The target was a YbjN domain-containing protein from Avibacterium, possibly a single domain of it: MSNQYTAIELKETLLDQGYREVYIFNEDLVVVKAYGRTYLLGLYPDGDIQILYMLKENSPFSLSKINELNSDYRNASFFTGKDDENTLIVQFTITGLGEKLTPRKVVEGLERADAILRSVDFDDLLD

The starting binder was a nanobody (VHH) of 113 residues: QVQLQESGGGLVQAGGSLRLSCAASGNISSIDIMGWYRQAPGKEREFVAAIIYTGSTNYADSVKGRFTISRDNAKNTVYLQMNSLKPEDTAVYYCASFLGQYWGQGTQVTVSS

Here is the predicted structure of the unmutated complex.
Amino acid sequence: MSNQYTAIELKETLLDQGYREVYIFNEDLVVVKAYGRTYLLGLYPDGDIQILYMLKENSPFSLSKINELNSDYRNASFFTGKDDENTLIVQFTITGLGEKLTPRKVVEGLERADAILRSVDFDDLLD
Amino acid sequence: QVQLQESGGGLVQAGGSLRLSCAASGNISSIDIMGWYRQAPGKEREFVAAIIYTGSTNYADSVKGRFTISRDNAKNTVYLQMNSLKPEDTAVYYCASFLGQYWGQGTQVTVSS
């Protein structure tokens, strides 16, 4: 009756869809290694799934360039860590709008996250 | 290459407390999920606790309510506060990255009766 995936259910769903490296961190978070990256998938009570990607550099990211980048994407947010300008956090949220996400929607969310990240020149975002 | 350095181990009486620290340096992109494992003599290494960059945690059932993991992201340091220690907590404690790519040297914790 909940729209929320359990971590076990999400892992099984992703393995069934052909993902090979899916790890449960805790009841609310699943780790997926795919497309050459590590993604953190957060499970929310309303059924939304948040996809997080983090990139740490040896130089700070430019907040003004990040702000401009944010205007280019409808379903992604880019920001630095709190008091950690050397870490870029990229956030994607898949919302079911009151319904449980289908396996197809979960996979499409990951594929779109990959496509967006491949479109970004991360070196250009550094100060 | 990531280097992990533990500190804070030692001898303590049952019911006591210790705080372990793990400082990470080097190529730190692989340490967004950090944790503690322990190995008692004659036993397999076991998971104790882990924390991700954003603060979400996981604990082994045997330490829930007694141990608290935390991190300082600016210092790339992870802490394990161990309270209400029991003799069965005696082990070498290892700091490690989540999927076991990097390990510290280990620090001995001994809890006497």
């Amino acid at each position: 009756m909940s729209n929320q995936y359990t971590a076990i259910e999400l892992k099984e769903t992703l393995l069934d869809q052909g993902y090979r490296e899916v790890y449960i961190f805790n009841e609310d978070l699943v780790v997926v290694k795919a497309y050459g990256r590590t993604y953190l998938l957060g499970l929310y009570p309303d059924g939304d799934i948040q996809i997080l990607y983090m990139l740490k550099e040896n130089s700070p990211f430019s907040l003004s360039k990040i702000n401009e980048l944010n205007s280019d994407y409808r379903n992604a947010s880019f920001f630095t860590g709190k008091d950690d300008e050397n870490t870029l956090i990229v956030q994607f949220t898949i919302t079911g709008l009151g319904e449980k996400l289908t396996p197809r929607k979960v996979v499409e969310g990951l594929e779109r996250a990959d496509a967006i990240l491949r479109s970004v020149d991360f070196d250009d975002l550094l100060d | 290459q990531v280097q992990l350095q533990e500190s804070g181990g030692g001898l303590v009486q049952a019911g006591g407390s210790l705080r372990l620290s793990c400082a990470a340096s080097g190529n730190i992109s692989s340490i967004d999920i950090m944790g503690w494992y322990r190995q008692a003599p004659g036993k397999e290494r076991e998971f104790v606790a882990a924390i991700i960059y954003t603060g979400s945690t996981n604990y082994a059932d045997s330490v829930k309510g007694r141990f608290t993991i935390s991190r300082d992201n600016a210092k790339n340091t992870v802490y394990l506060q161990m309270n209400s220690l029991k003799p069965e907590d005696t082990a070498v404690y290892y700091c490690a990255s989540f999927l076991g790519q990097y390990w510290g040297q280990g620090t001995q914790v001994t809890v006497s009766s």

Residues are numbered sequentially along each chain, not by an antibody scheme. All structures and changes in binding were predicted by computer, and none was measured in the laboratory.

The site lay mostly on the target's β-strands. The binder's I33, A50, I52, N58 and F98 gathered around target F25, while S56 and T57 hydrogen-bonded to target N26. Binder Y53 reached a patch near target M54, I28 rested against target K56, and L99 met target Y23 and K33. Each design was compared with the baseline, the best design up to that point.

The first design changed S to N at position 29 in CDR1 and F to W at position 98 in CDR3, leaving the predicted hold on the target tighter. S29 had only grazed target K56, whereas asparagine lay against it and hydrogen-bonded to its backbone. F98 had touched target F25 alone, but the broader tryptophan ring also covered Y23, I24 and V31. Binder I52 gained contact with target L29 as well. Either change could have helped, and both entered the baseline.

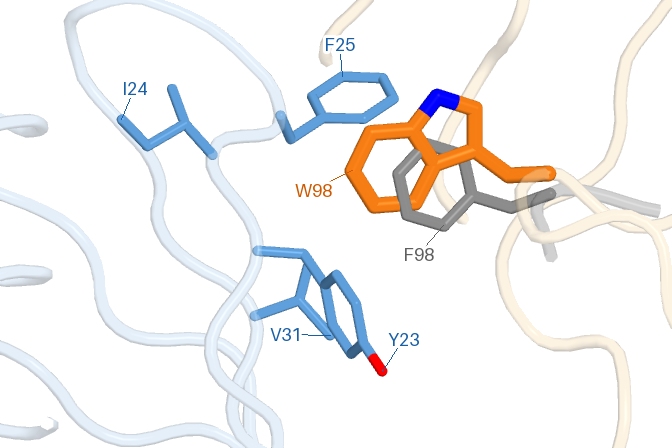
F to W at position 98 beside target Y23, I24, F25 and V31, with the old side chain gray, the new one orange and target residues blue. In every panel, a dashed line is a polar contact in that particular model; the text counts only contacts that most of the models share.

Changing T to I at position 54 in CDR2 raised the predicted affinity. Threonine had scarcely reached target L52, while isoleucine settled against it, and binder Y53 picked up target G81. Replacing a hydroxyl with hydrocarbon probably suited the leucine neighbor. I54 was carried forward.

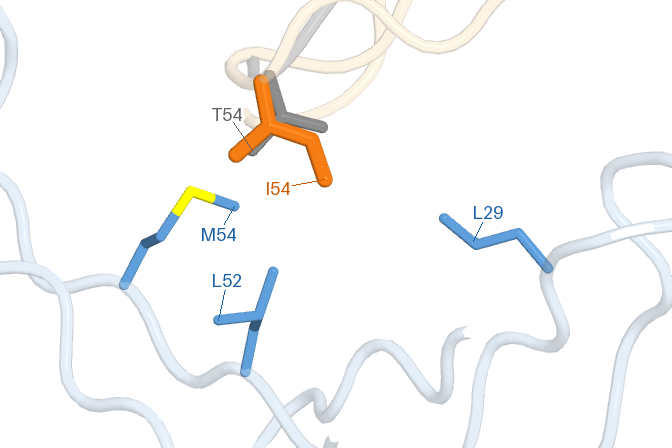
T to I at position 54, with target L29, L52 and M54.

In the design with Y to F at position 53 in CDR2, the modelled interaction was weakened. Tyrosine had lain against target M54, G81, T87 and I89 and hydrogen-bonded to D84. Phenylalanine kept M54 and I89 and reached L40, but lost the rest, including the bond that required a hydroxyl. A new contact between binder N76 and target K56 evidently did not compensate, and Y53 stayed.

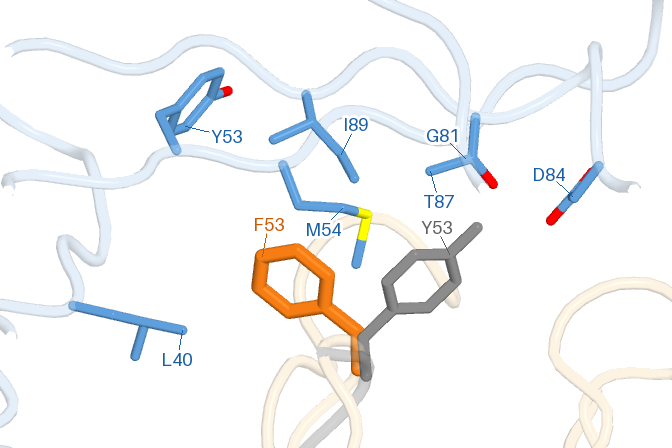
Y to F at binder position 53, with target residues including L40, M54, D84, T87 and I89.

With I to L at position 51 in CDR2, the binder was expected to bind much less tightly, and no reliable complex emerged. I51 had only brushed target F25, so its contacts did not explain the loss. Its β-branched side chain may have supported the shape of CDR2 from within. The change was discarded.

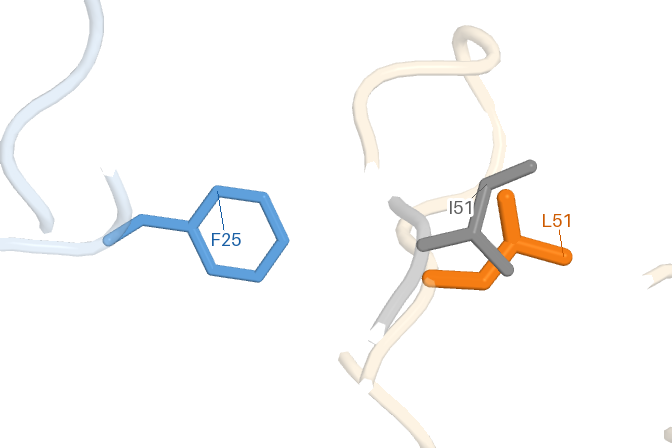
I to L at position 51, with target F25.

A design combining I to T at position 33 in CDR1 with Y to E at position 53 fell far short of the baseline in predicted binding and could not be placed with confidence. I33 had touched target F25 and V31, and threonine offered a smaller, more polar surface. Glutamate removed the ring at 53 and could have brought a negative charge near target D84. Their effects could not be separated, and neither was kept.

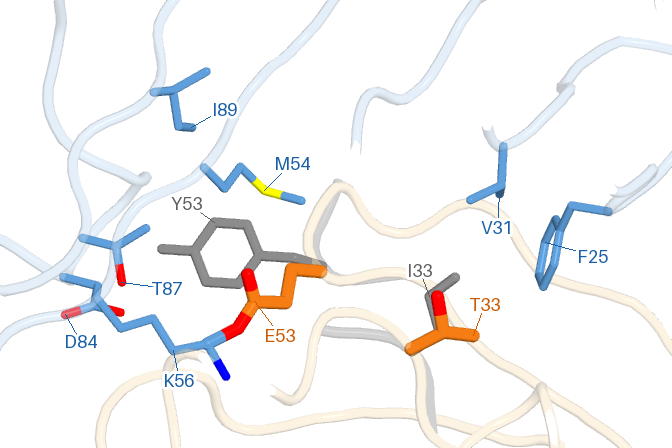
Y to E at position 53 and I to T at position 33, with target residues including F25, V31, M54 and D84.

Changing I to G at position 52 in CDR2 left the predicted hold far looser, with no dependable pose. Isoleucine had nestled among target F25, L29 and L40. Glycine had no side chain to fill that hydrophobic space and may also have made the loop more flexible. I52 remained.

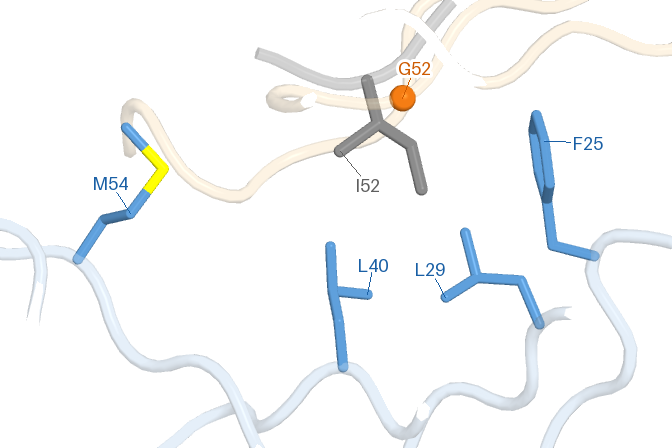
I to G at position 52, with target F25, L29, L40 and M54.

When the binder was modified by D to P at position 32 in CDR1, its computed affinity fell sharply. Aspartate had been in marginal contact with target T38, and proline was similarly marginal against L40 and M54. These contacts explained little, although proline removes a charge and restricts the backbone, which might have distorted the loop. D32 was retained.

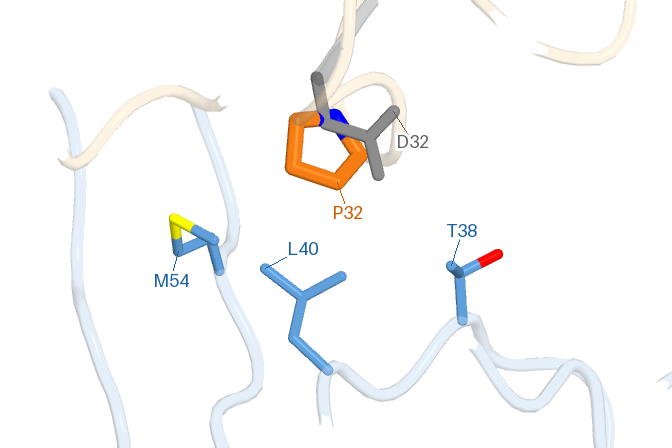
D to P at position 32, with target T38, L40 and M54.

In the design with I to L at position 52, the predicted interaction was greatly weakened. Leucine still met target F25 and L29 but no longer reached L40. Since the two side chains have the same size and differ in branching, this position appeared to need a particular shape as well as hydrophobicity. The baseline stood.

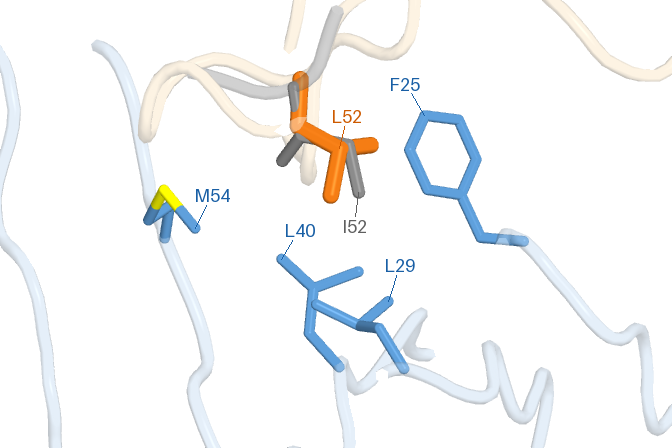
I to L at position 52, with target F25, L29, L40 and M54.

With N to W at position 29 and I to Y at position 52, binding was expected to be much weaker, and no credible arrangement was found. Tryptophan replaced the asparagine bonded to the backbone of target K56, while tyrosine put a bulky ring where isoleucine had fitted among target F25, L29 and L40. Either could have disrupted the fit, and both were dropped.

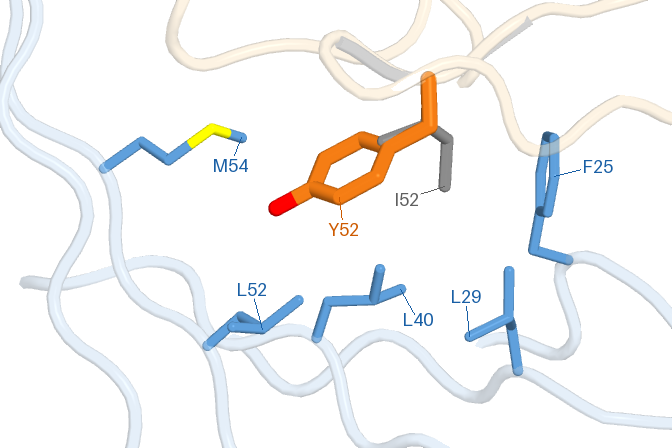
I to Y at position 52, with target F25, L29, L40, L52 and M54.

The design with I to G at position 33 outperformed the baseline in predicted binding. Isoleucine had touched target F25 and V31, whereas glycine made no lasting contact, so the contacts alone did not account for the gain. Removing the side chain may have eased crowding around F25 or let CDR1 adopt a more favorable shape. G33 joined the baseline.

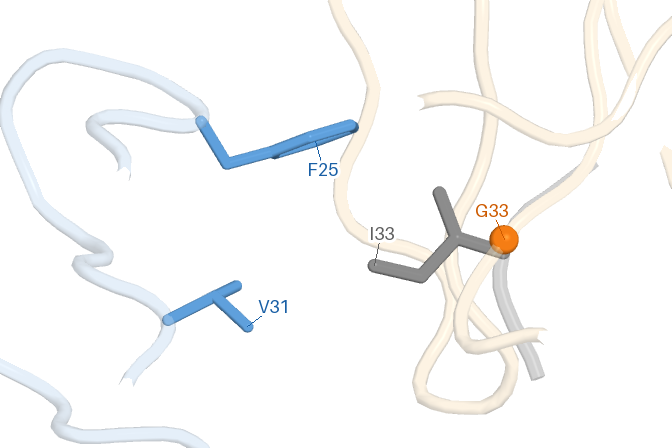
I to G at position 33, with target F25 and V31.

Changing G back to I at position 33, together with N to D at position 58 in CDR2, left the modelled hold much looser. I33 regained contact with target F25. D58 also touched F25 but lost the hydrogen bond that asparagine had made to its backbone, consistent with aspartate lacking a side-chain donor. Because this design also undid the previous gain, the loss could not be assigned wholly to D58. Neither change was kept.

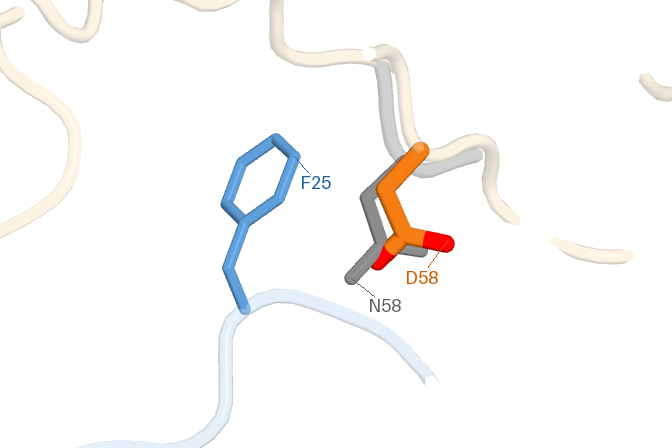
N to D at position 58, with target F25.

With Y to F at position 53 paired with N to D at position 58, the predicted affinity fell steeply. F53 retained only a glancing contact with target M54, and the hydrogen bonds to target D84 and the F25 backbone disappeared. So did those from binder S56 and T57 to target N26. Although binder I54 gained target M54, much of CDR2 seemed to have slipped, and the pair was rejected.

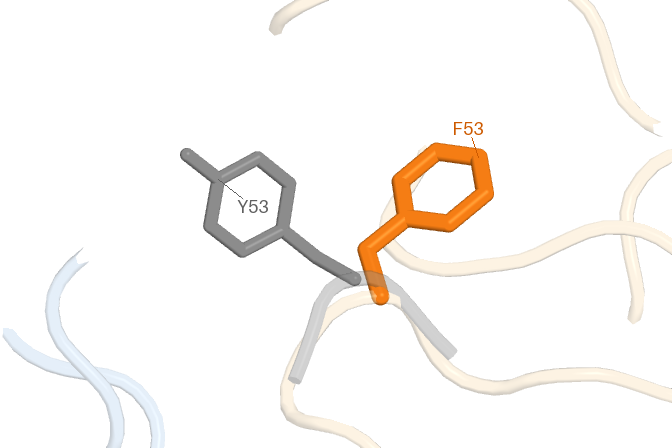
Y to F at position 53, with the old binder laid onto the new pose and no target residue close enough to draw.

In the design with Y to F at position 53 alone, now on the G33 baseline, the computed interaction was weakened. The ring kept target M54 but lost T87, I89 and the bond to D84, while binder I54 gained target M54 and binder L99 gained target K33. The decline was milder than in the preceding pair, indicating that D58 had added a cost of its own. Tyrosine again stayed.

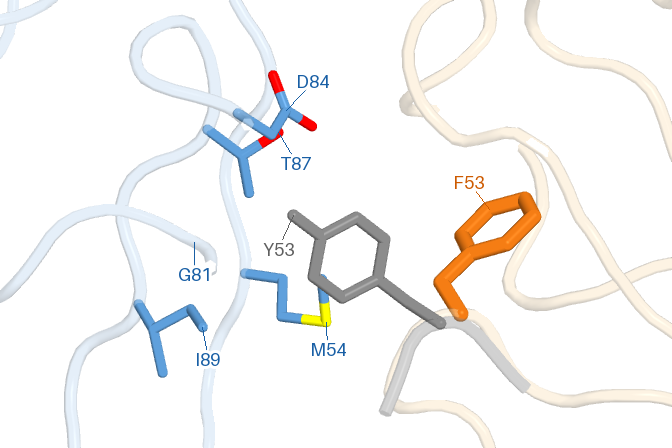
Y to F at position 53, with target M54, G81, D84, T87 and I89.

With N back to S at position 29, the binder was expected to bind less tightly. The shorter serine only skimmed target K56 and lost the hydrogen bond to its backbone. This separated position 29 from the accompanying change in the first design and supported a contribution from asparagine itself, which was retained.

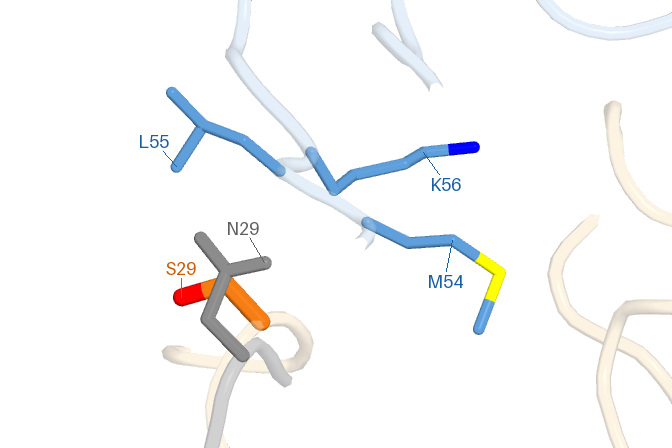
N to S at position 29, with target M54, L55 and K56.

The design with Y to W at position 53 underperformed the baseline in predicted binding. Like phenylalanine, tryptophan kept target M54 but gave up T87, I89 and the bond to D84. A larger ring apparently could not substitute for a well-placed hydroxyl, and the change was set aside.

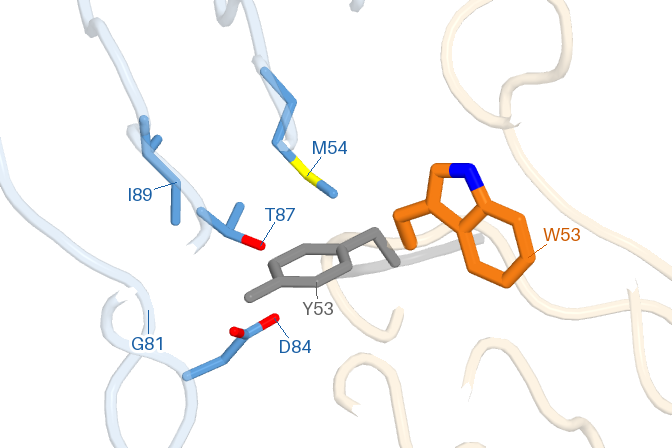
Y to W at position 53, with target M54, G81, D84, T87 and I89.

Changing N to W at position 58 left the predicted hold far looser, without a trustworthy pose. Asparagine had both rested against target F25 and bonded to its backbone. Tryptophan was probably too bulky to reproduce that arrangement and, like aspartate, lacked the side-chain amide. N58 stayed.

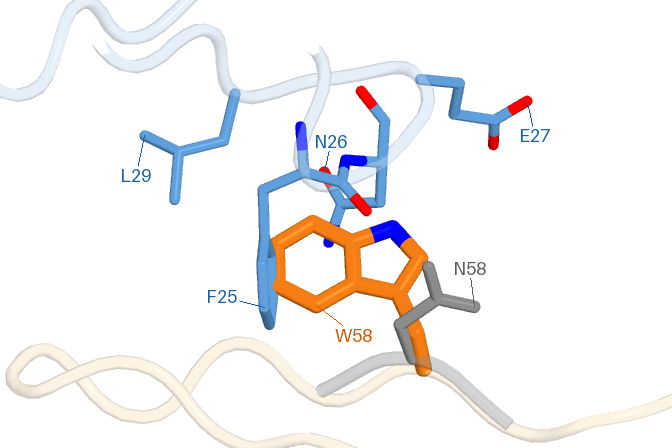
N to W at position 58, laid onto the earlier design's pose, with target F25, N26, E27 and L29.

The best design overall carried N29, G33, I54 and W98 and was predicted to bind far better than the starting nanobody. Its confidently modelled interface also included a salt bridge from binder D32 to target K33 and a backbone hydrogen bond between binder framework residue N73 and target K56.

Its sequence was: QVQLQESGGGLVQAGGSLRLSCAASGNINSIDGMGWYRQAPGKEREFVAAIIYIGSTNYADSVKGRFTISRDNAKNTVYLQMNSLKPEDTAVYYCASWLGQYWGQGTQVTVSS

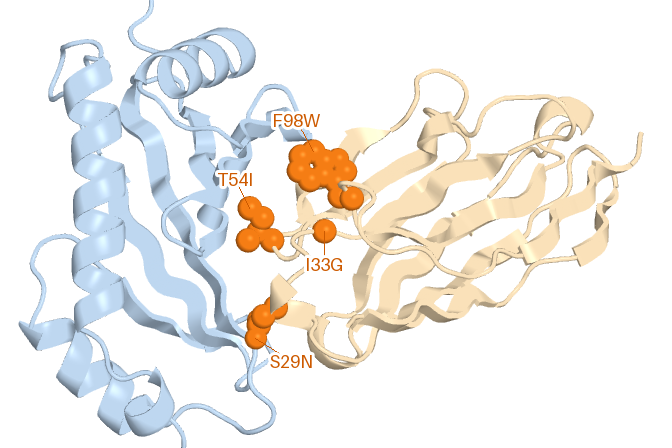
The final complex, with the target pale blue, the binder pale orange and the side chains that differ from the start as orange spheres.

For this target, the predictions favored closely fitted hydrophobic side chains supported by specific hydrogen bonds. CDR2 carried much of the interface, with isoleucine at 52 among target F25, L29 and L40, isoleucine at 54 against target L40 and L52, and tyrosine at 53 joining the M54 patch to target D84. Asparagines at 29 and 58 suited the backbone of target K56 and F25, respectively, while binder S56 and T57 held target N26. Tryptophan at 98 covered target Y23, I24, F25 and V31, although its benefit was never isolated, and position 33 did best with no side chain. The predictions argued against proline at 32, leucine at 51, leucine or glycine at 52, other aromatic rings at 53, and replacing the amides at 29 or 58.